Designing a helical minibinder against a peroxiredoxin family protein

The target is a peroxiredoxin family protein from the bacterium Oceanicaulis, and the sequence used may be a single domain of it. Peroxiredoxins are enzymes that break down peroxides using a reactive cysteine.

Target sequence: MLRTFFLILAVFSLAPHGASAHAQGALETAAEAASRFGPDVGRIAPALSVTDADGAPRTLESLMGEEGVVIYFNRSLDWCPICLRQTLELEPHTDAFADAGWPVVVLTYDTADTLGQVAERRGLSMTLLADPDSLSIDAFGVRDPIYSDPDHLAYGVPYPITFVIDREGVVVAKFWHEAGLGDQRGYATRITAEDVLTAVQSR

The binder is a 74-residue helical minibinder. Its first and third helices lie against a target surface that mixes nonpolar residues (Trp79, Pro81, Ile82, Leu84, Leu88, Ala188) with many arginines (Arg75, Arg85, Arg121, Arg122, Arg185) and one nearby acid, Asp78. A binder here has to fill the greasy patches while answering a good deal of positive charge.

Starting binder sequence: NEEEKEFKKDLAFLKKEFEKDKELFTPEEVEEIEKEIKKLENGNYYNEFIDLQELYMLMKKYLDKSEEKLAEEQ

Here is the predicted structure of the unmutated complex.
């Protein structure tokens, strides 16, 4: 734990100096940090322990299209405005994701009832996954480390990360603000829906 | 810079949400929300992402209160 945290900090501190040779060394260090946060690209994703917003249990297999699934781990659609904005920006692309064979889903630590209310109020059509005990967040190893106080509202949220997982359950891509892990504001930097969609459409 | 652009985008989102829902707030609630928006517009961007969450939670608190009041009138 402590050695892992120091390695992540060392990777971050070296990245800003990137000439081509330094960028290659920094990429190796960044790859080591990425391998300690969530499943590595090429690994089998952990099983989910979630429900959808209707309270029905869901598995990775049940979420997949013809090619696989795109899972956004996000903090809360209830109290995180950045998370809500990202999800609202994602909604217009849901048919394009599904048509590519990669339906998109959003997982937060909110309850199923909370996600259902947000979906109704906002007209969200994508599958929303409830992880109120953070069991799937922890199985994926993506809990945000900056919230260590169990009484804090954000205790148990993931650090924002998007996984692309194929039909064999293999992680084929990760999209996240790696440099911000451990920073008080790192969670605020988000990849666009268009960038993720472009990546899956080119597969 | 990129951090400032992200903050401005998120604040603009919250201002748009506020204007859309403005009629659901009391005049006192509107005044309080507008005061918090002005603080964020005039603040130091490096420390203000937590305050965006607090602004949203304030607005959500008042929206939930408005919905409870409507449900009681049923």
């Amino acid at each position: 734990m402590l050695r892992t945290f120091f390695l992540i900090l060392a990777v971050f501190s070296l990245a800003p100096h990137g000439a081509s040779a330094h960028a290659q060394g920094a990429l190796e260090t960044a790859a080591e940090a990425a391998s300690r946060f969530g499943p590595d690209v090429g690994r089998i994703a952990p099983a989910l322990s979630v429900t959808d917003a209707d309270g029905a249990p869901r598995t990775l297999e049940s979420l997949m299209g013809e090619e696989g699934v795109v899972i956004y781990f996000n903090r809360s659609l209830d109290w995180c405005p950045i998370c809500l904005r990202q999800t609202l920006e994602l909604e217009p692309h849901t048919d394009a994701f599904a048509d590519a064979g990669w339906p998109v889903v959003v997982l937060t630590y909110d309850t199923a009832d909370t996600l259902g209310q947000v979906a109704e109020r906002r007209g969200l059509s994508m599958t929303l996954l409830a992880d109120p005990d953070s069991l799937s967040i922890d199985a994926f190893g993506v809990r945000d480390p900056i919230y260590s106080d169990p009484d804090h509202l954000a205790y148990g949220v993931p650090y924002p990360i998007t996984f692309v997982i194929d039909r064999e359950g293999v992680v084929v891509a990760k999209f996240w603000h790696e440099a911000g892990l451990g920073d008080q504001r790192g969670y605020a930097t988000r990849i666009t829906a268009e960038d993720v969609l472009t990546a899956v459409q080119s597969r | 810079n990129e951090e400032e652009k992200e903050f401005k985008k998120d604040l603009a989102f919250l201002k748009k949400e506020f204007e859309k829902d403005k009629e659901l707030f009391t005049p006192e609630e509107v005044e309080e929300i507008e005061k918090e928006i002005k603080k964020l517009e005039n603040g130091n961007y490096y420390n203000e992402f937590i305050d965006l969450q607090e602004l949203y939670m304030l607005m959500k608190k008042y929206l939930d209160k408005s919905e409870e009041k409507l449900a009681e009138e049923q």

Structures and binding changes alike are computed, not measured in a lab. Each mutation below is made in the working design, meaning the best one so far, and is compared with it.

1. I'm tempted to drop Glu67→Asp, a change in the binder's third helix, from the panel. Would that mean missing a better binder?

Prediction: No, drop it; binding declines, and the working design stays as it was. Glu67 forms a salt bridge with the target's Arg121, and Asp67 is modelled making the same one. The charge is unchanged, so the likely difference is length: Asp is one carbon shorter and may reach the arginine less comfortably.

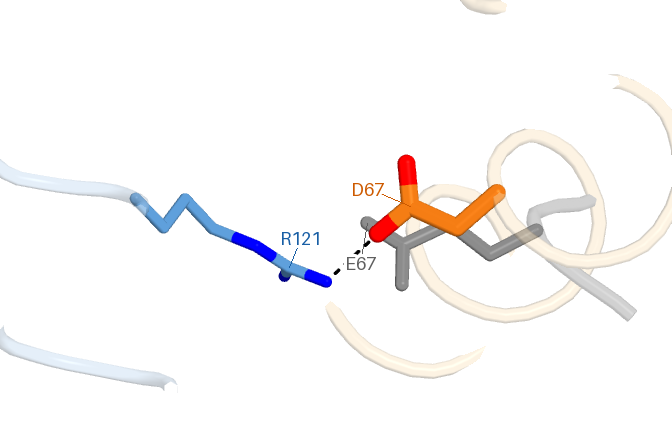
Close-up of Glu67→Asp with the target's Arg121; the old side chain is gray, the new one orange and the target residue blue. These views use one predicted model apiece and draw its polar contacts as dashes; the description keeps to bonds found in a majority of the models.

2. State how the Leu14→Met substitution, in the binder's first helix, alters the interaction between the binder and the target.

Prediction: The interaction is diminished, so Leu14 is kept. Leu14 rests against the target's Pro81, whereas the model cannot place Met14 with confidence. Both side chains are nonpolar, so polarity is not the issue; perhaps the more flexible methionine settles less well against the proline.

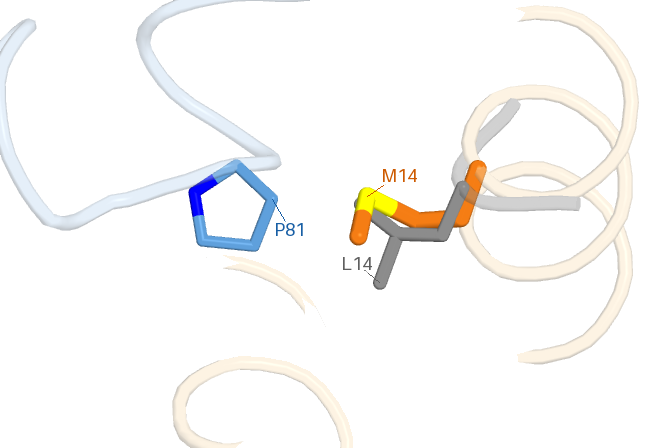
Close-up of Leu14→Met with the target's Pro81.

3. Relative to the working design, is the Asp10→Asn variant a tighter or a looser binder of the target?

Prediction: Neither; affinity is expected to match, and Asp10 stays. In the first helix, Asp10 touches the target's Ile82 and forms a salt bridge with Arg85. Asn10 still touches Ile82, and it meets Arg85 through a hydrogen bond and direct contact. Asn is nearly the same size as Asp, so the retained contacts may make up for the lost charge.

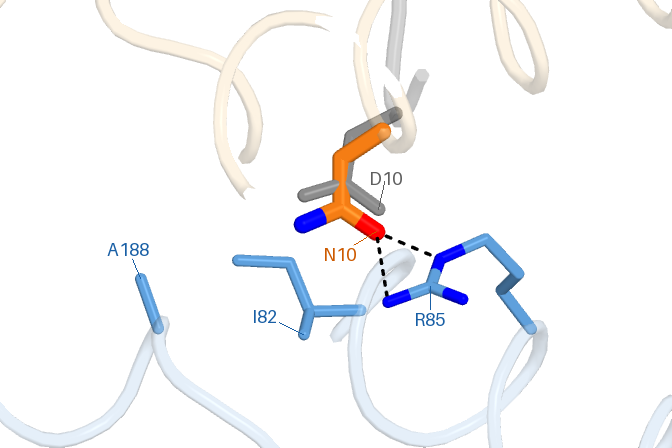
Close-up of Asp10→Asn with the target's Ile82, Arg85 and Ala188.

4. I'm deciding whether to order the Phe13→Glu variant of this binder. Does it bind the target better or worse than the working design?

Prediction: Much worse; binding drops sharply, and Phe13 is retained. From the first helix, Phe13 fills a space bordered by the target's Leu84, Arg85 and Leu88. Glu13 has no reliable modelled position. The probable cause is the swap of a large nonpolar ring for a charged group beside two leucines, a cost that the nearby arginine does not appear to repay.

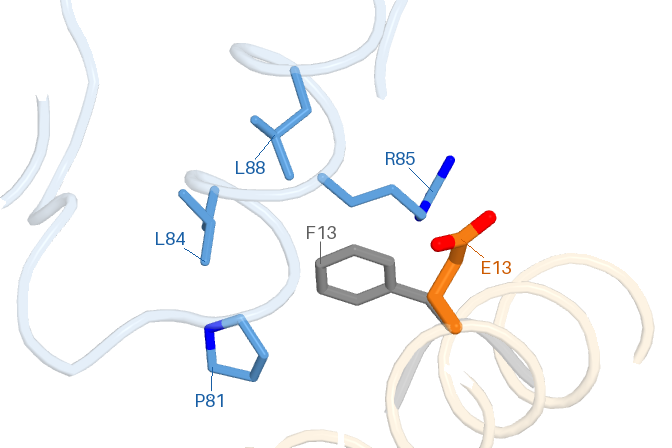
Close-up of Phe13→Glu, the variant laid onto the earlier design's pose, with the target's Pro81, Leu84, Arg85 and Leu88.

5. Does Glu17→Arg reduce the binder's affinity for the target?

Prediction: Yes, affinity seems to decrease, and by a large margin; Glu17 remains. This first-helix glutamate forms a salt bridge with the target's Arg122. The placement of Arg17 is uncertain, but the chemistry is suggestive: an attraction between opposite charges is replaced by two positive charges that would repel.

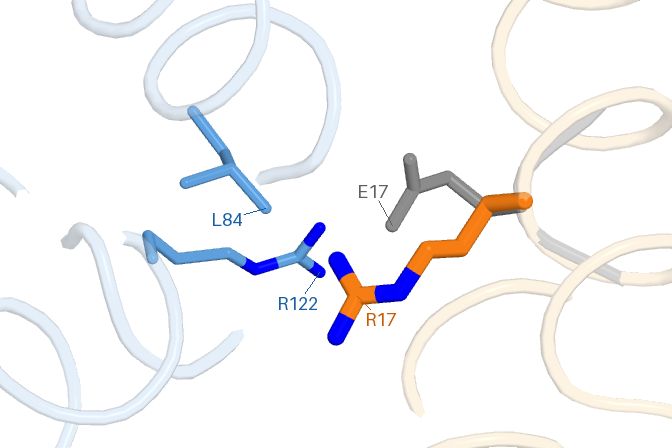
Close-up of Glu17→Arg, the variant laid onto the earlier design's pose, with the target's Leu84 and Arg122.

6. True or false: with Tyr56→His, the binder no longer binds the target as well as the working design.

Prediction: True, it is expected to bind less well, and Tyr56 stays. In the third helix, Tyr56 lies against the target's Trp79, Pro81 and Leu84. His56 is also aromatic, though smaller and more polar, and the model gives it no dependable position. The contacts therefore do not settle why binding falls.

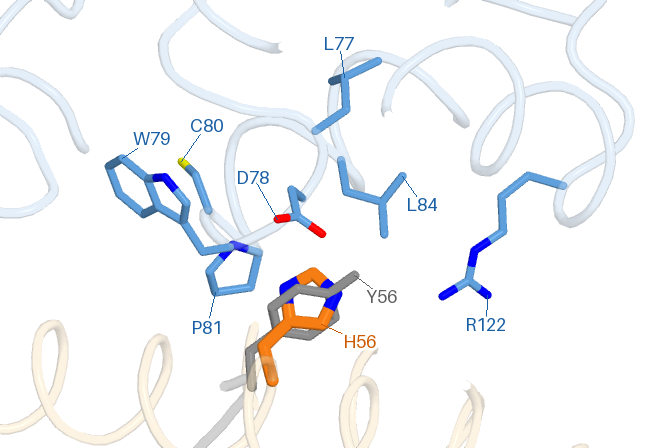
Close-up of Tyr56→His with the target's Leu77, Asp78, Trp79, Cys80, Pro81, Leu84 and Arg122.

7. I'm tempted to drop Asp10→Tyr from the panel. Would that mean missing a better binder?

Prediction: No, it is expected to bind about the same, and Asp10 is kept. Tyr10 gives up the salt bridge with the target's Arg85 but lies against both Ile82 and Arg85, and its side chain hydrogen bonds to the backbone of Ala188. Elsewhere, the binder's Asp21 gains a salt bridge with Arg122, while Glu6 loses its salt bridge with Arg85 and Tyr46 loses its contacts with Arg185. These gains and losses may roughly cancel.

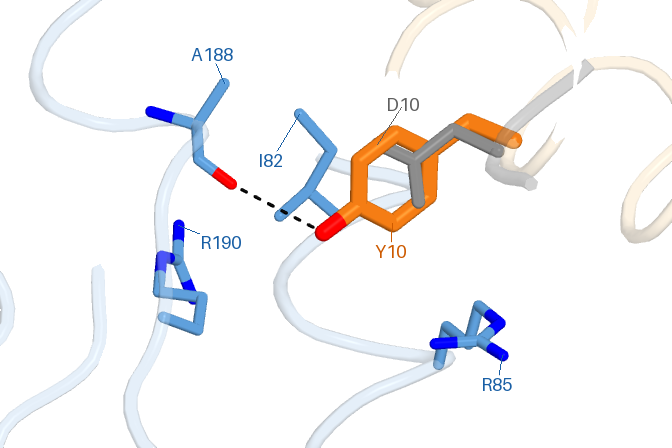
Close-up of Asp10→Tyr with the target's Ile82, Arg85, Ala188 and Arg190.

8. State how the Gln53→Leu substitution alters the interaction between the binder and the target.

Prediction: The interaction is diminished, and Gln53 is carried on. This third-helix glutamine hydrogen bonds to the target's Arg75 while lying against Trp79 and Pro81. Leu53 is not confidently placed. Leucine might suit the nonpolar neighbors, but its side chain cannot form a hydrogen bond, which may be what costs it.

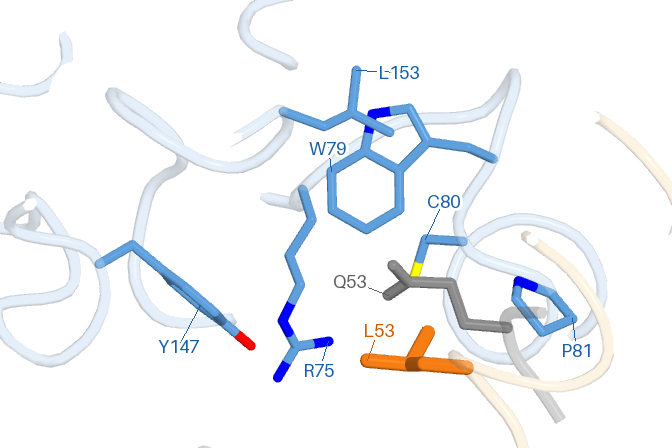
Close-up of Gln53→Leu with the target's Arg75, Trp79, Cys80, Pro81, Tyr147 and Leu153.

9. Relative to the working design, is the Tyr46→Gln variant a tighter or a looser binder of the target?

Prediction: Neither; the computed affinity is about level, and Tyr46 stays. In the loop before the third helix, Tyr46 lies on the target's Arg185 and hydrogen bonds to it through its own backbone. Gln46 makes only slight contact there, and the binder's Phe49 also loses its touch on Ala188. That so much contact can go without a predicted penalty suggests this loop position contributes little.

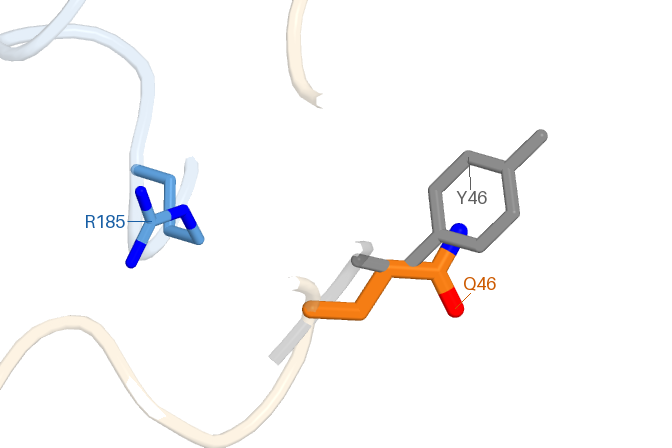
Close-up of Tyr46→Gln with the target's Arg185.

10. I'm deciding whether to order the Asp64→Trp variant of this binder. Does it bind the target better or worse than the working design?

Prediction: Worse; binding drops, and Asp64 is retained. Asp64, in the third helix, has no steady contact with the target, and Trp64 has no trustworthy pose either. The contacts offer no explanation. One possibility is that a bulky, neutral ring is a poor trade for a negative charge in the neighborhood of the target's Arg121.

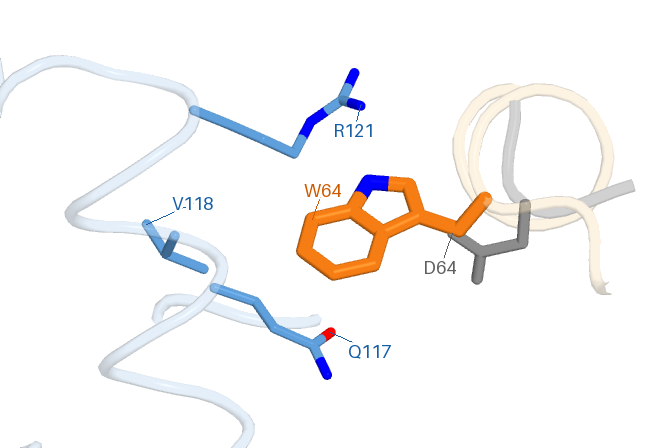
Close-up of Asp64→Trp with the target's Gln117, Val118 and Arg121.

11. Does Tyr56→Arg reduce the binder's affinity for the target?

Prediction: Yes, affinity seems to fall a long way, so Tyr56 remains. The tyrosine's contacts with the target's Trp79, Pro81 and Leu84 are not replaced by any that the model shows with confidence. Arginine brings a positive charge and no aromatic ring, which probably suits this largely nonpolar patch badly.

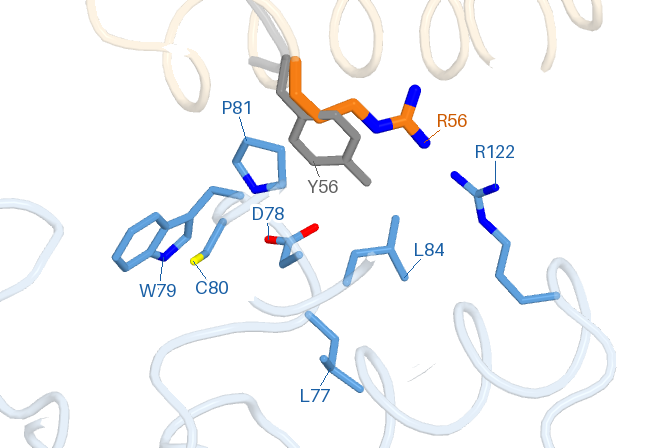
Close-up of Tyr56→Arg, the variant laid onto the earlier design's pose, with the target's Leu77, Asp78, Trp79, Cys80, Pro81, Leu84 and Arg122.

12. True or false: with Asp21→Phe, the binder no longer binds the target as well as the working design.

Prediction: False; it is expected to bind better, and Phe21 joins the working design. Asp21, near the end of the first helix, has no steady contact with the target, while Phe21 lies against Arg122. A broad aromatic ring can stack on an arginine side chain, which may explain the gain. Tyr56 also picks up contacts with Asp78 and Cys80 and a side-chain hydrogen bond to the backbone of Leu77, though Glu3 loses its salt bridge with Arg185.

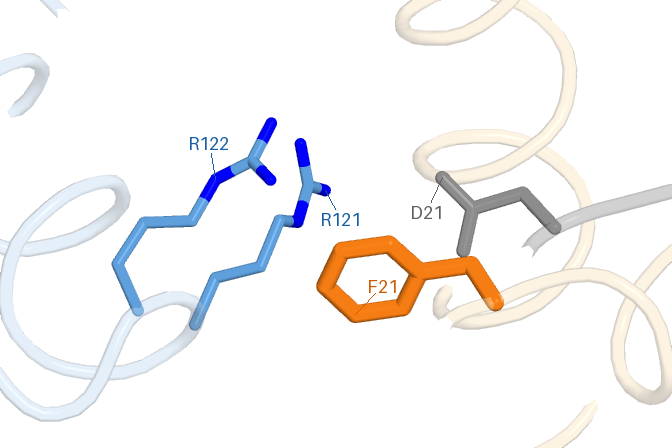
Close-up of Asp21→Phe with the target's Arg121 and Arg122.

13. I'm tempted to drop Tyr56→His, now made alongside Phe21, from the panel. Would that mean missing a better binder?

Prediction: Yes, keep it; it is expected to bind better, and His56 enters the working design. His56 holds on to the target's Trp79 and Pro81, and its side chain hydrogen bonds to the backbone of Asp78 where Tyr56 had bonded to that of Leu77. Contacts with Asp78, Cys80 and Leu84 are lost, while the binder's Gln53 now touches Pro81. The same mutation looked harmful before Phe21 was present, so its value seems to depend on its surroundings, and the contacts do not fully explain the reversal.

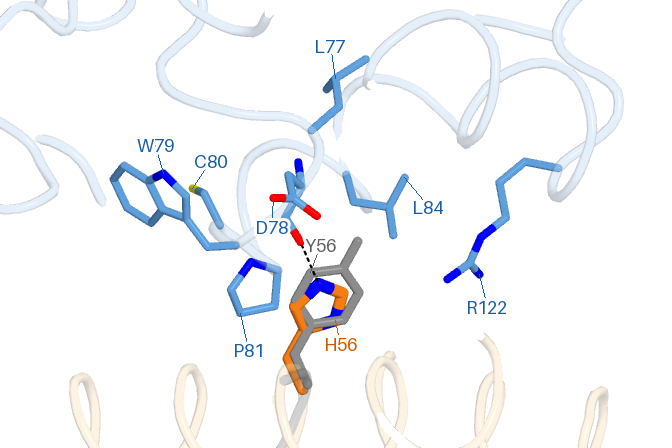
Close-up of Tyr56→His, made alongside Phe21, with the target's Leu77, Asp78, Trp79, Cys80, Pro81, Leu84 and Arg122.

14. State how the Lys9→Leu substitution alters the interaction between the binder and the target.

Prediction: The interaction is strongly diminished, and Lys9 stays. This first-helix lysine lies along the target's Arg85 despite their like charges. Leu9 removes that repulsion but hardly meets the arginine, and His56 loses its hydrogen bond to the backbone of Asp78. Leucine's shorter side chain may explain the lost contact, though the size of the drop is more than these changes clearly account for.

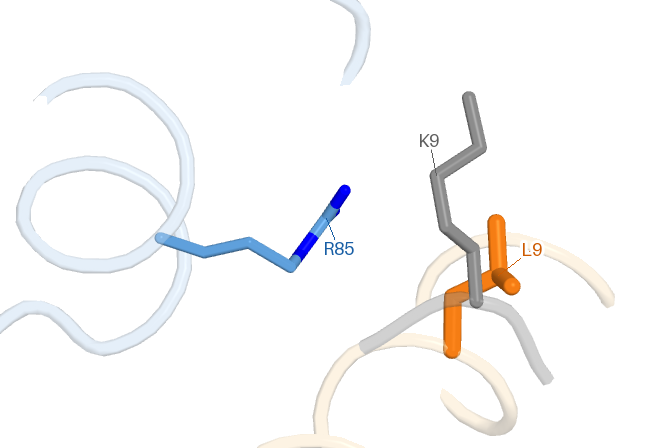
Close-up of Lys9→Leu with the target's Arg85.

15. Relative to the working design, is the Asp10→Thr variant a tighter or a looser binder of the target?

Prediction: Tighter, and by a large margin, so Thr10 is adopted. Asp10's salt bridge with the target's Arg85 becomes a hydrogen bond, and Thr10 touches Pro81 as well as Ile82. Nearby, Glu3 now lies against Arg185, and Glu6 reaches Ala188 and the backbone of Arg190. Threonine is small and has both a methyl and a hydroxyl group, so it may serve the nonpolar residues and the arginine together. Asn10 and Tyr10, which only matched Asp10, were not modelled touching Pro81, but they were tried in an earlier background, so the comparison is indirect.

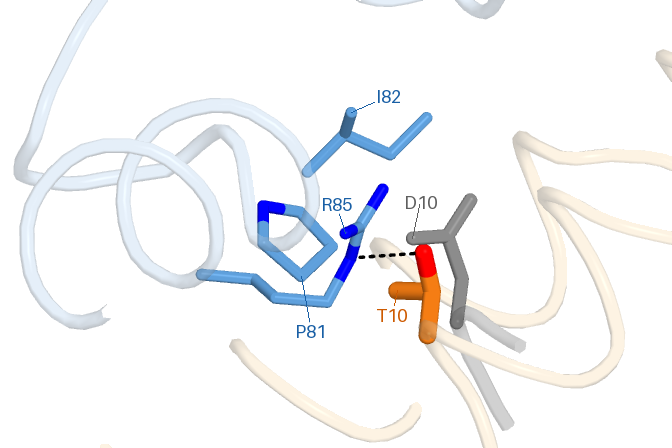
Close-up of Asp10→Thr with the target's Pro81, Ile82 and Arg85.

The best design overall carries Asp21→Phe/Tyr56→His/Asp10→Thr and is predicted to bind far better than the starting binder.

Final binder sequence: NEEEKEFKKTLAFLKKEFEKFKELFTPEEVEEIEKEIKKLENGNYYNEFIDLQELHMLMKKYLDKSEEKLAEEQ

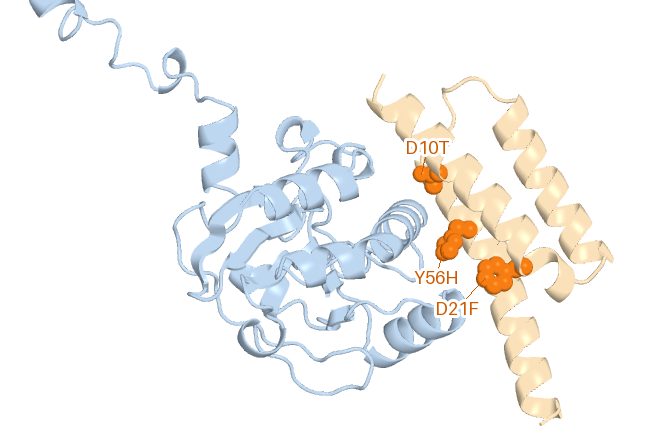
The whole final complex, with the target in pale blue, the binder in pale orange and the side chains that differ from the start as orange spheres.

What does this target want from a binder? The predictions favor a nonpolar core on the first helix, with Phe at position 13 against Leu84, Arg85 and Leu88, and Leu at 14 against Pro81. Around it, acids should answer the arginines: Glu17 for Arg122 and Glu67 for Arg121, where even the shorter Asp is predicted to cost affinity. Charge is not the whole story, however. Phe21 does well lying on Arg122, Lys9 appears worth keeping beside Arg85, and at position 10 a small side chain with both polar and nonpolar character is favored over an acid in the final setting. On the third helix, Gln53 suits its mixed surroundings better than Leu. Position 56 favors an aromatic ring, with His preferred over Tyr only once Phe21 is in place, so a mutation that fails in one background can merit a second look in another. Position 46 seems tolerant. The changes to avoid are a charge in place of Phe13, a positive charge at 17 or 56, and a bulky Trp at 64.